The target is a fungal lipase-like domain-containing protein from Euphyllophyta.

Target sequence: MSLACGLPLLECVYCLGCARWAWKRCVHSGHHDSATWGHAAAADFAPVPRMCRLVMANYAPPDLLAAPPLLLDPSNVVRRRTYADTGGRVTPYLVYLDHAHADIVLALRGLNLGRESDYALLLDNRLGKRRFDGGYVHNGLLRAAGWVLDKECDLLRDLLDRYPAYTLTFTGHSLGAGVAAMLTMVVVLNLDKLGKVERGRTRCYAMAPARCMSLNLAVRYADVINSVVLQTATAVRLNFDGYLLYF

Starting minibinder: MKKITNSDYLEVLMLLEKGISLEEAFKIALKRSGKKSKKYKFKFEAFYNKNGQRVFKLSATEK

Co-folded model of the target and the binder:
């Protein structure tokens, strides 16, 4: 019997084994998942370019923030912390008041843009995982987020009180995206510490995030954490979704 | 090998804020980093995956 491939029965069993193997790799890659889901509105993307600009501002000296390509208002950078300021406990970040968009943004950079892949491997395994809200998170990234919140809680509370119509947005790239995601979860679980901010005023844009949490957490916080996937594919490589926050 | 890096993608994202097309943003960003854009098909997608996560995907695929 020919099974559409024209092979003998024994070779059809071998072909079915290969097909099962290929199907298994496609299913685990997440390619099938993205093909079956509905498209989000284009307006939901609108904050991402300016989030990227704010993340990239952490690489520039203060006197270049107003210059192209950043074009920020330096008077609206209400906090900036370098590696020296944090003692290396977290990647550099800033807090920006984006009055044009009614948005309070805490933006964290990654390490070195040219070396992000080397540190991503170290983060996956070196600092261990810790229980958090019924799941697991990267221990080191949670500790970094806790440090940031401890240092910035009073500032964020004051800003949210002064600007009650503003959103609070956490954003970052790579390692900084992982910290931003952790910050978002910690804030959402402790909204009372920031005054009377609602969950709906808090959001995260995680650009190419390191894998930092268990799947059940990524699902639970899907309403507040947005992932931005940056992907290059060659003719010999299958697509994958390794930058979706979870292990 | 001159792969598209995360730095290239971040520059593309900043250029998109200025209202230029995706293809033009990649052309500019890759030219600035000494890379050729013509061998790639560029794509932007916004979707909700099966887990309910909102995902924005910016991709370059070799032709």
């Amino acid at each position: 019997m020919s099974l559409a491939c024209g092979l003998p029965l024994l070779e059809c069993v071998y072909c079915l084994g290969c097909a099962r193997w290929a199907w298994k790799r496609c299913v685990h890659s997440g390619h099938h998942d993205s093909a079956t889901w509905g498209h989000a509105a284009a307006a939901d993307f609108a904050p991402v370019p300016r989030m990227c600009r704010l993340v990239m501002a952490n690489y520039a000296p203060p006197d270049l923030l107003a210059a192209p390509p950043l074009l920020l208002d330096p008077s609206n950078v209400v906090r900036r912390r370098t590696y020296a300021d944090t003692g290396g406990r977290v990647t550099p970040y800033l807090v920006y008041l984006d009055h044009a968009h009614a948005d309070i943004v805490l933006a964290l950079r990654g390490l070195n843009l040219g070396r992000e892949s080397d540190y991503a491997l170290l983060l996956d395994n070196r600092l261990g995982k810790r229980r958090f809200d019924g799941g697991y998170v990267h221990n080191g990234l949670l500790r970094a987020a806790g440090w940031v919140l401890d240092k910035e809680c009073d500032l964020l509370r004051d800003l949210l009180d002064r600007y009650p119509a503003y959103t609070l947005t956490f954003t970052g790239h790579s390692l900084g995206a992982g910290v931003a995601a952790m910050l978002t979860m910690v804030v959402v679980l402790n909204l009372d510490k920031l005054g009377k901010v609602e969950r709906g005023r808090t959001r995260c844009y995680a650009m190419a995030p390191a894998r930092c949490m268990s799947l059940n957490l990524a699902v639970r916080y899907a309403d507040v954490i947005n992932s931005v996937v940056l992907q290059t594919a060659t003719a010999v490589r299958l697509n994958f979704d390794g930058y979706l926050l979870y292990f | 090998m001159k792969k598209i890096t995360n730095s290239d993608y971040l520059e593309v994202l900043m250029l998109l804020e200025k209202g230029i097309s995706l293809e033009e943003a990649f052309k500019i960003a890759l030219k600035r980093s000494g890379k050729k854009s013509k061998k790639y098909k560029f794509k932007f997608e916004a979707f909700y995956n099966k887990n309910g996560q909102r995902v924005f995907k910016l991709s370059a695929t070799e032709k």

Every complex here is a computed model, and every binding outcome is a prediction from those models, not a measurement.

Our first trial, E45G/S59T, is predicted to be helpful. On the binder's first strand, neither Glu45 nor its replacement holds a contact with the target. On the second, Ser59 rests against target Gln231, which threonine only grazes. These contacts don't explain the gain, but both swaps enter the incumbent, our best design so far.

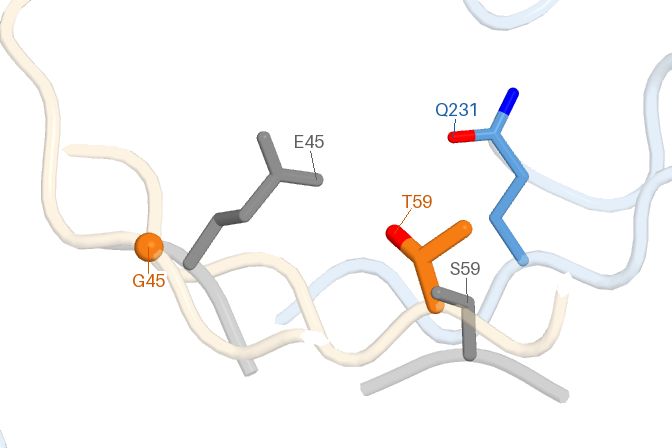
E45G/S59T with target Gln231, showing old side chains in gray, new ones in orange and target residues in blue. Each close-up shows one of several predicted models, with close polar atoms joined by dashes; only those that persist from model to model count as bonds in the text.

With Y9F/R54T, predicted binding is much weaker. Tyr9, on the binder's helix, hydrogen-bonds to target Thr232 and the backbone of Gln231; phenylalanine stays close but lacks the hydroxyl for those bonds. On the second strand, Thr54 keeps arginine's backbone pairing with target Ser227 but loses Asp44 and the hydrogen bond to Asn226. Either loss could matter.

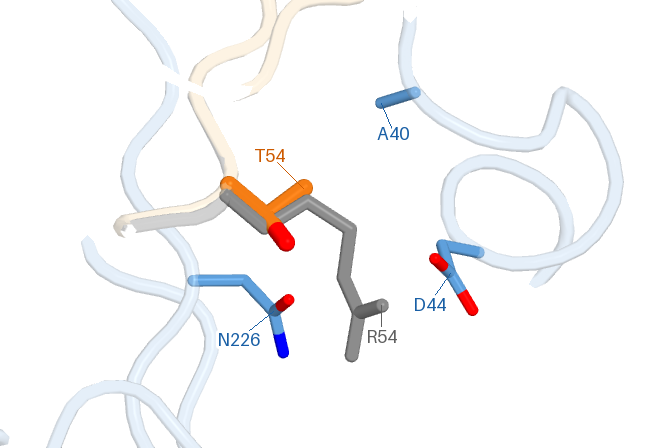
R54T with target Ala40, Asp44 and Asn226.

A46V/V55K is far less likely to bind, by the model. Binder Val46 meets target Ala40 just as alanine does. Binder Val55 lies against target Trp37, Val229 and Leu244, and lysine gives up Leu244. A charge may sit poorly among these greasy side chains.

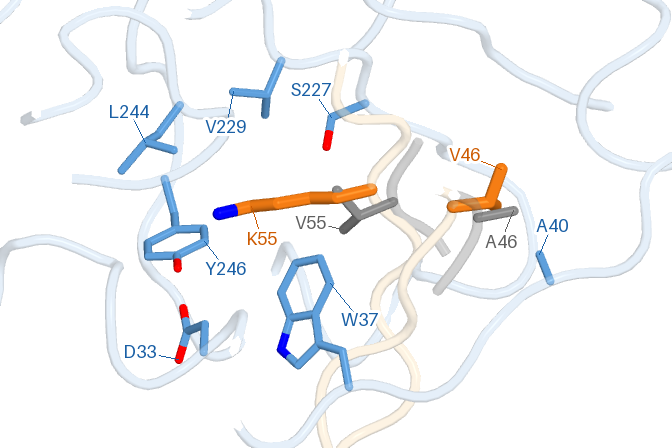
A46V/V55K with target Trp37, Ala40, Val229 and Leu244.

Next, F56I/E62N is predicted to be harmless, though no improvement. Binder Ile56 preserves the backbone pairing with target Ser227 and Val229, stays against Phe45 and Val228, and adds Val48, Tyr205 and Asn226. Binder Asn62 drops a hydrogen bond to the target's Ala235 backbone. Position 56 seems not to need a ring, but the incumbent stands.

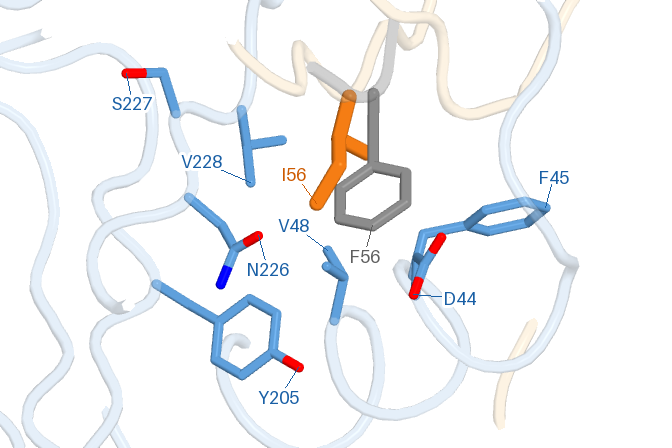
F56I with target Phe45, Val48, Tyr205 and Val228.

Y9L/L58N weakens predicted binding, and the binder docks differently. Its residue 9 leaves target Leu230, Gln231 and Thr232 for Pro49, Cys52 and Met56. Binder Leu58 pairs with the backbone of target Val229 and Gln231 and leans on Leu230, whereas asparagine holds no lasting contact. Losing both anchors plausibly lets the binder move.

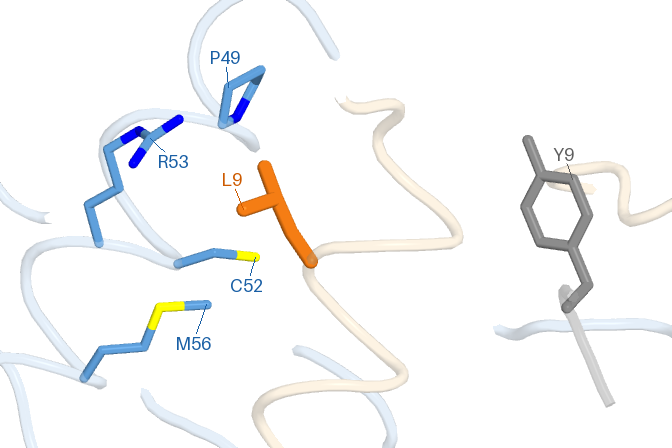
Y9L with target Pro49, Cys52 and Met56, the old binder overlaid on the new pose.

Y9L/L13F is predicted to be very harmful. This time binder Leu9 stays by target Leu230, without tyrosine's hydrogen bonds. One helical turn along, Phe13 keeps leucine's contacts with target Val48 and Cys52 and adds Phe45 and Val228. The extra contact evidently doesn't rescue the pair, and the ring could itself be too bulky.

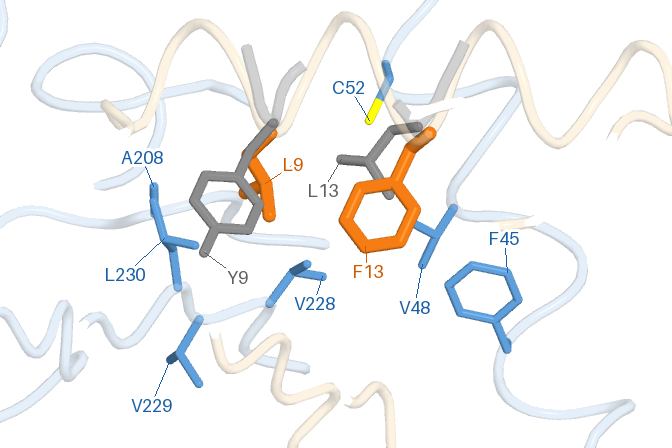
Y9L/L13F with target Phe45, Val48, Cys52, Val228 and Leu230.

For Y9S/G52V, binding is predicted to be much weaker, and the model cannot place the binder reliably. Serine is probably too short to reach Tyr9's partners on the target. Binder Gly52, which brushes target Ala222 as the second strand begins, may also allow a turn that valine resists.

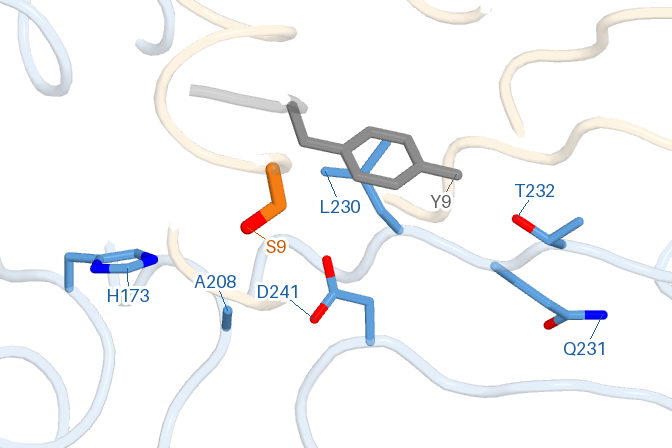
Y9S with target Leu230, Gln231 and Thr232.

N6L/L13G also makes binding far less likely, by the model, with no dependable docking. In the incumbent's helix, Asn6 touches target His173, while Leu13 covers target Val48 and Cys52. Glycine removes that hydrophobic side chain and tends to loosen helices, a plausible cause, though the swaps can't be separated.

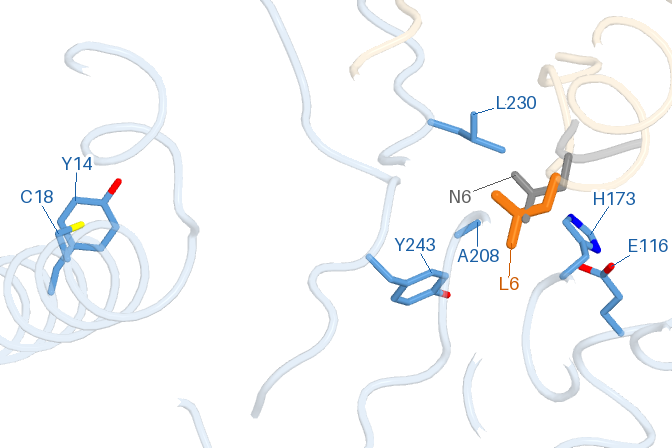
N6L with target His173, Ala208 and Leu230.

Predicted binding falls sharply with E17M/F47M, and the binder's placement is uncertain. Its helical Glu17 lies by target Pro49 and Arg50 and forms a salt bridge with Arg53, which neutral methionine cannot do. The other swap removes a first-strand ring from beside target Ser34, Trp37 and His39.

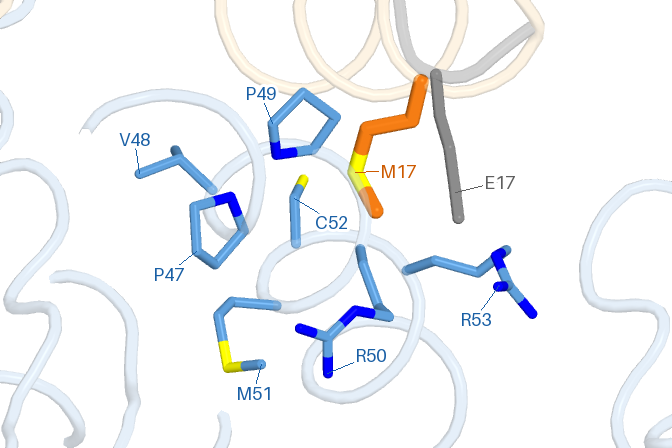
E17M with target Pro49, Arg50 and Arg53, the variant overlaid on the earlier design's pose.

E17V/F44V is predicted to be strongly harmful, again leaving no trustworthy complex. Binder Phe44, on the first strand, has no stable target contact to lose. Suspicion therefore falls on position 17, where valine removes the charge facing target Arg53 and suits a helix poorly.

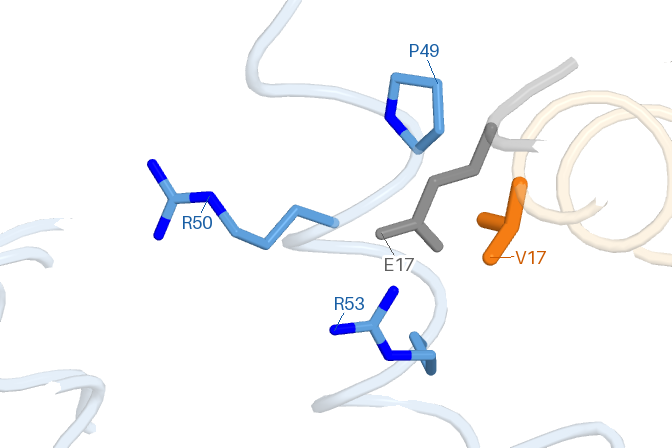
E17V with target Pro49, Arg50 and Arg53.

The model finds L10E/F44L much less likely to bind and settles on no convincing arrangement. The binder's helical Leu10 nestles against target Cys52, Met56 and His173, so glutamate would push a charge into a largely nonpolar patch. That seems a likelier cause than changing the unengaged Phe44.

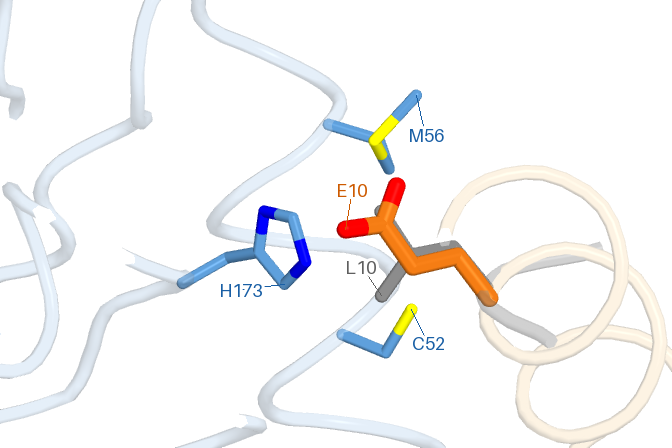
L10E with target Cys52, Met56 and His173, the variant overlaid on the earlier design's pose.

F44R/K57A gives stronger predicted binding. Binder Arg44 now reaches target Phe45. On the second strand, Ala57 gives up lysine's hydrogen bonds to target Ser34 and Gln231 and its contact with Val229, but meets Phe240, as does binder Thr59. A smaller side chain may let that ring approach, although either swap could be responsible. This becomes the incumbent.

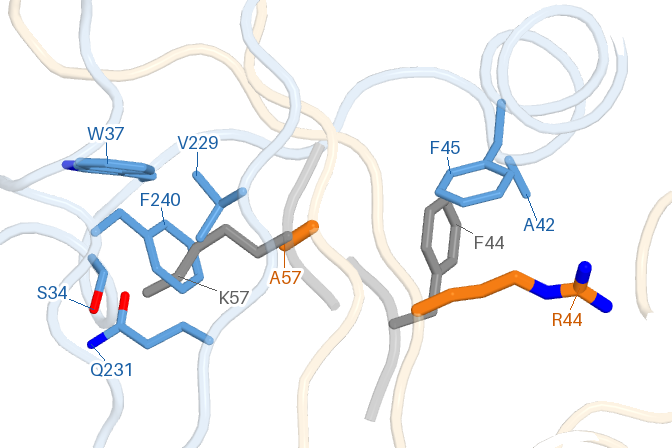
F44R/K57A with target Ser34, Phe45, Gln231 and Phe240.

I4P/A46I is predicted to be helpful. In the binder's opening loop, Ile4 only skims target Thr232; proline sits against it and makes a backbone hydrogen bond. Binder Ile46 extends alanine's reach from target Ala40 to Asp44 and Phe45, while the backbone bond to Ala40 passes to binder Arg44, suggesting the strand shifts. Both regions may fit more snugly, and we carry both swaps forward.

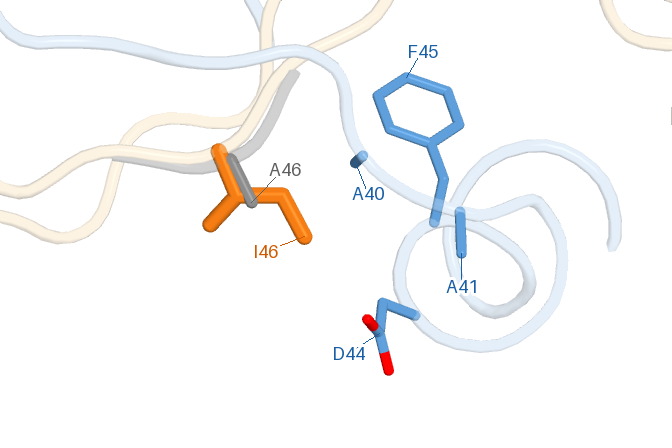
A46I with target Ala40, Asp44 and Phe45.

Under Y9F/L16E, predicted binding is far weaker. Binder Phe9 remains against target Leu230 and Gln231 but loses the hydrogen bonds to Gln231 and Thr232. Farther along the helix, Glu16 hardly reaches target Pro49, where leucine rests. The recurring losses with Phe9 point to the hydroxyl, without isolating it.

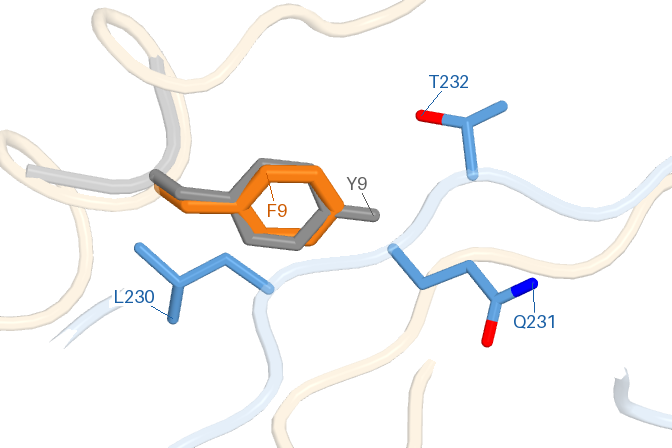
Y9F with target Leu230, Gln231 and Thr232.

L10P/R54M is predicted to do great harm, and no reliable docking emerges. Proline likely disrupts the binder's helix just where Leu10 meets target Cys52, Met56, Leu113 and His173. Methionine, meanwhile, lacks the polar tip that binder Arg54 can offer target Asn226.

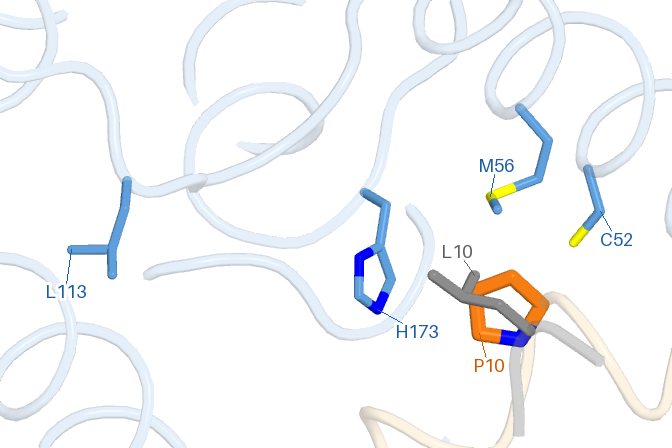
L10P with target Cys52, Met56, Leu113 and His173.

By the model, N6L/R44W is much less likely to bind. Binder Leu6 trades asparagine's faint contacts with target His173, Ala208 and Leu230 for Glu116, an unpromising partner for leucine. Binder Trp44 keeps target Phe45 but loses His39, Ala42 and the hydrogen bonds to Ala40's backbone, which may loosen the first strand.

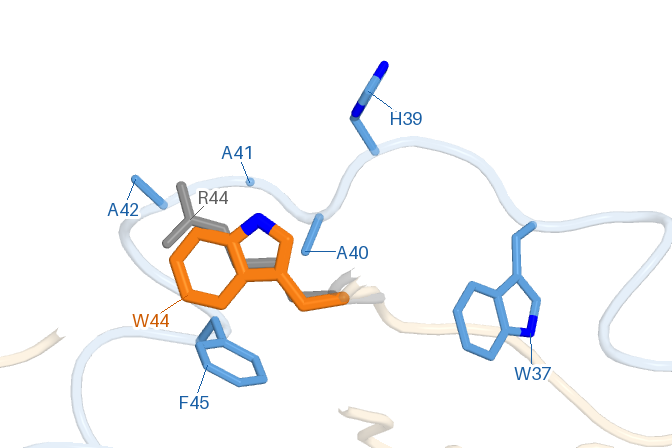
R44W with target His39, Ala40, Ala42 and Phe45.

L13N/K43Y yields weaker predicted binding. Binder Asn13 stays near target Pro49 and Cys52 but loses Val48, bringing a polar amide to a hydrophobic patch. On the first strand, Tyr43 keeps target His39 and exchanges lysine's Trp37 contact for Leu238 and a hydrogen bond to Gly38's backbone. Those gains apparently fall short, so the incumbent stays.

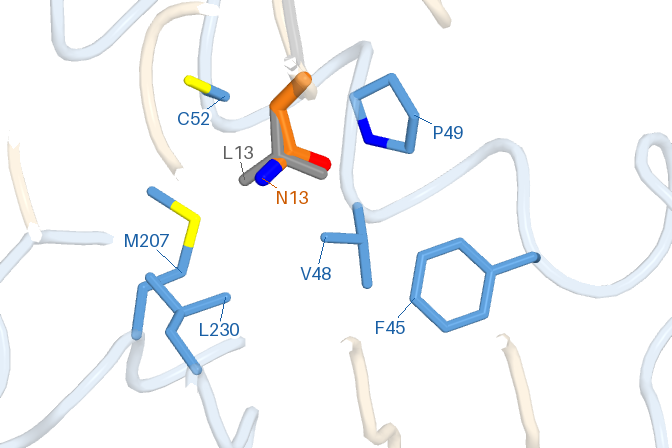
L13N with target Val48, Pro49 and Cys52.

The best design overall thus carries I4P/F44R/E45G/A46I/K57A/S59T. It is predicted to bind far more strongly than the start, with a confidently modelled interface.

Final sequence: MKKPTNSDYLEVLMLLEKGISLEEAFKIALKRSGKKSKKYKFKRGIFYNKNGQRVFALTATEK

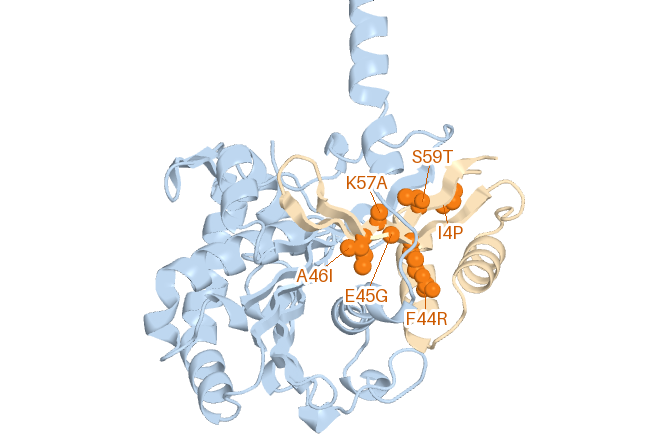
The final complex, with the target pale blue, the binder pale orange and side chains that differ from the start as orange spheres.

So what does this target want? Since swaps came in pairs, the roles of single positions remain inferences. On the binder's helix, the predictions favor Tyr9 hydrogen-bonding to target Gln231 and Thr232, leucines at 10 and 13 covering the patch around target Cys52, and an acidic residue at 17 facing target Arg53.

They favor a second strand whose backbone pairs with the target from Ser227 to Ala233, with arginine at 54, nonpolar residues at 55, 56 and 58, and small Ala57 and Thr59 by target Phe240. They also favor binder Arg44 and Ile46 against target Ala40 and Phe45, and binder Pro4 beside target Thr232.

They argue against replacing Tyr9, neutralizing Glu17, putting glycine or proline in the helix's binding face, and setting polar or charged groups against hydrophobic patches. And added contacts alone, as with binder Phe13, are no promise of stronger predicted binding.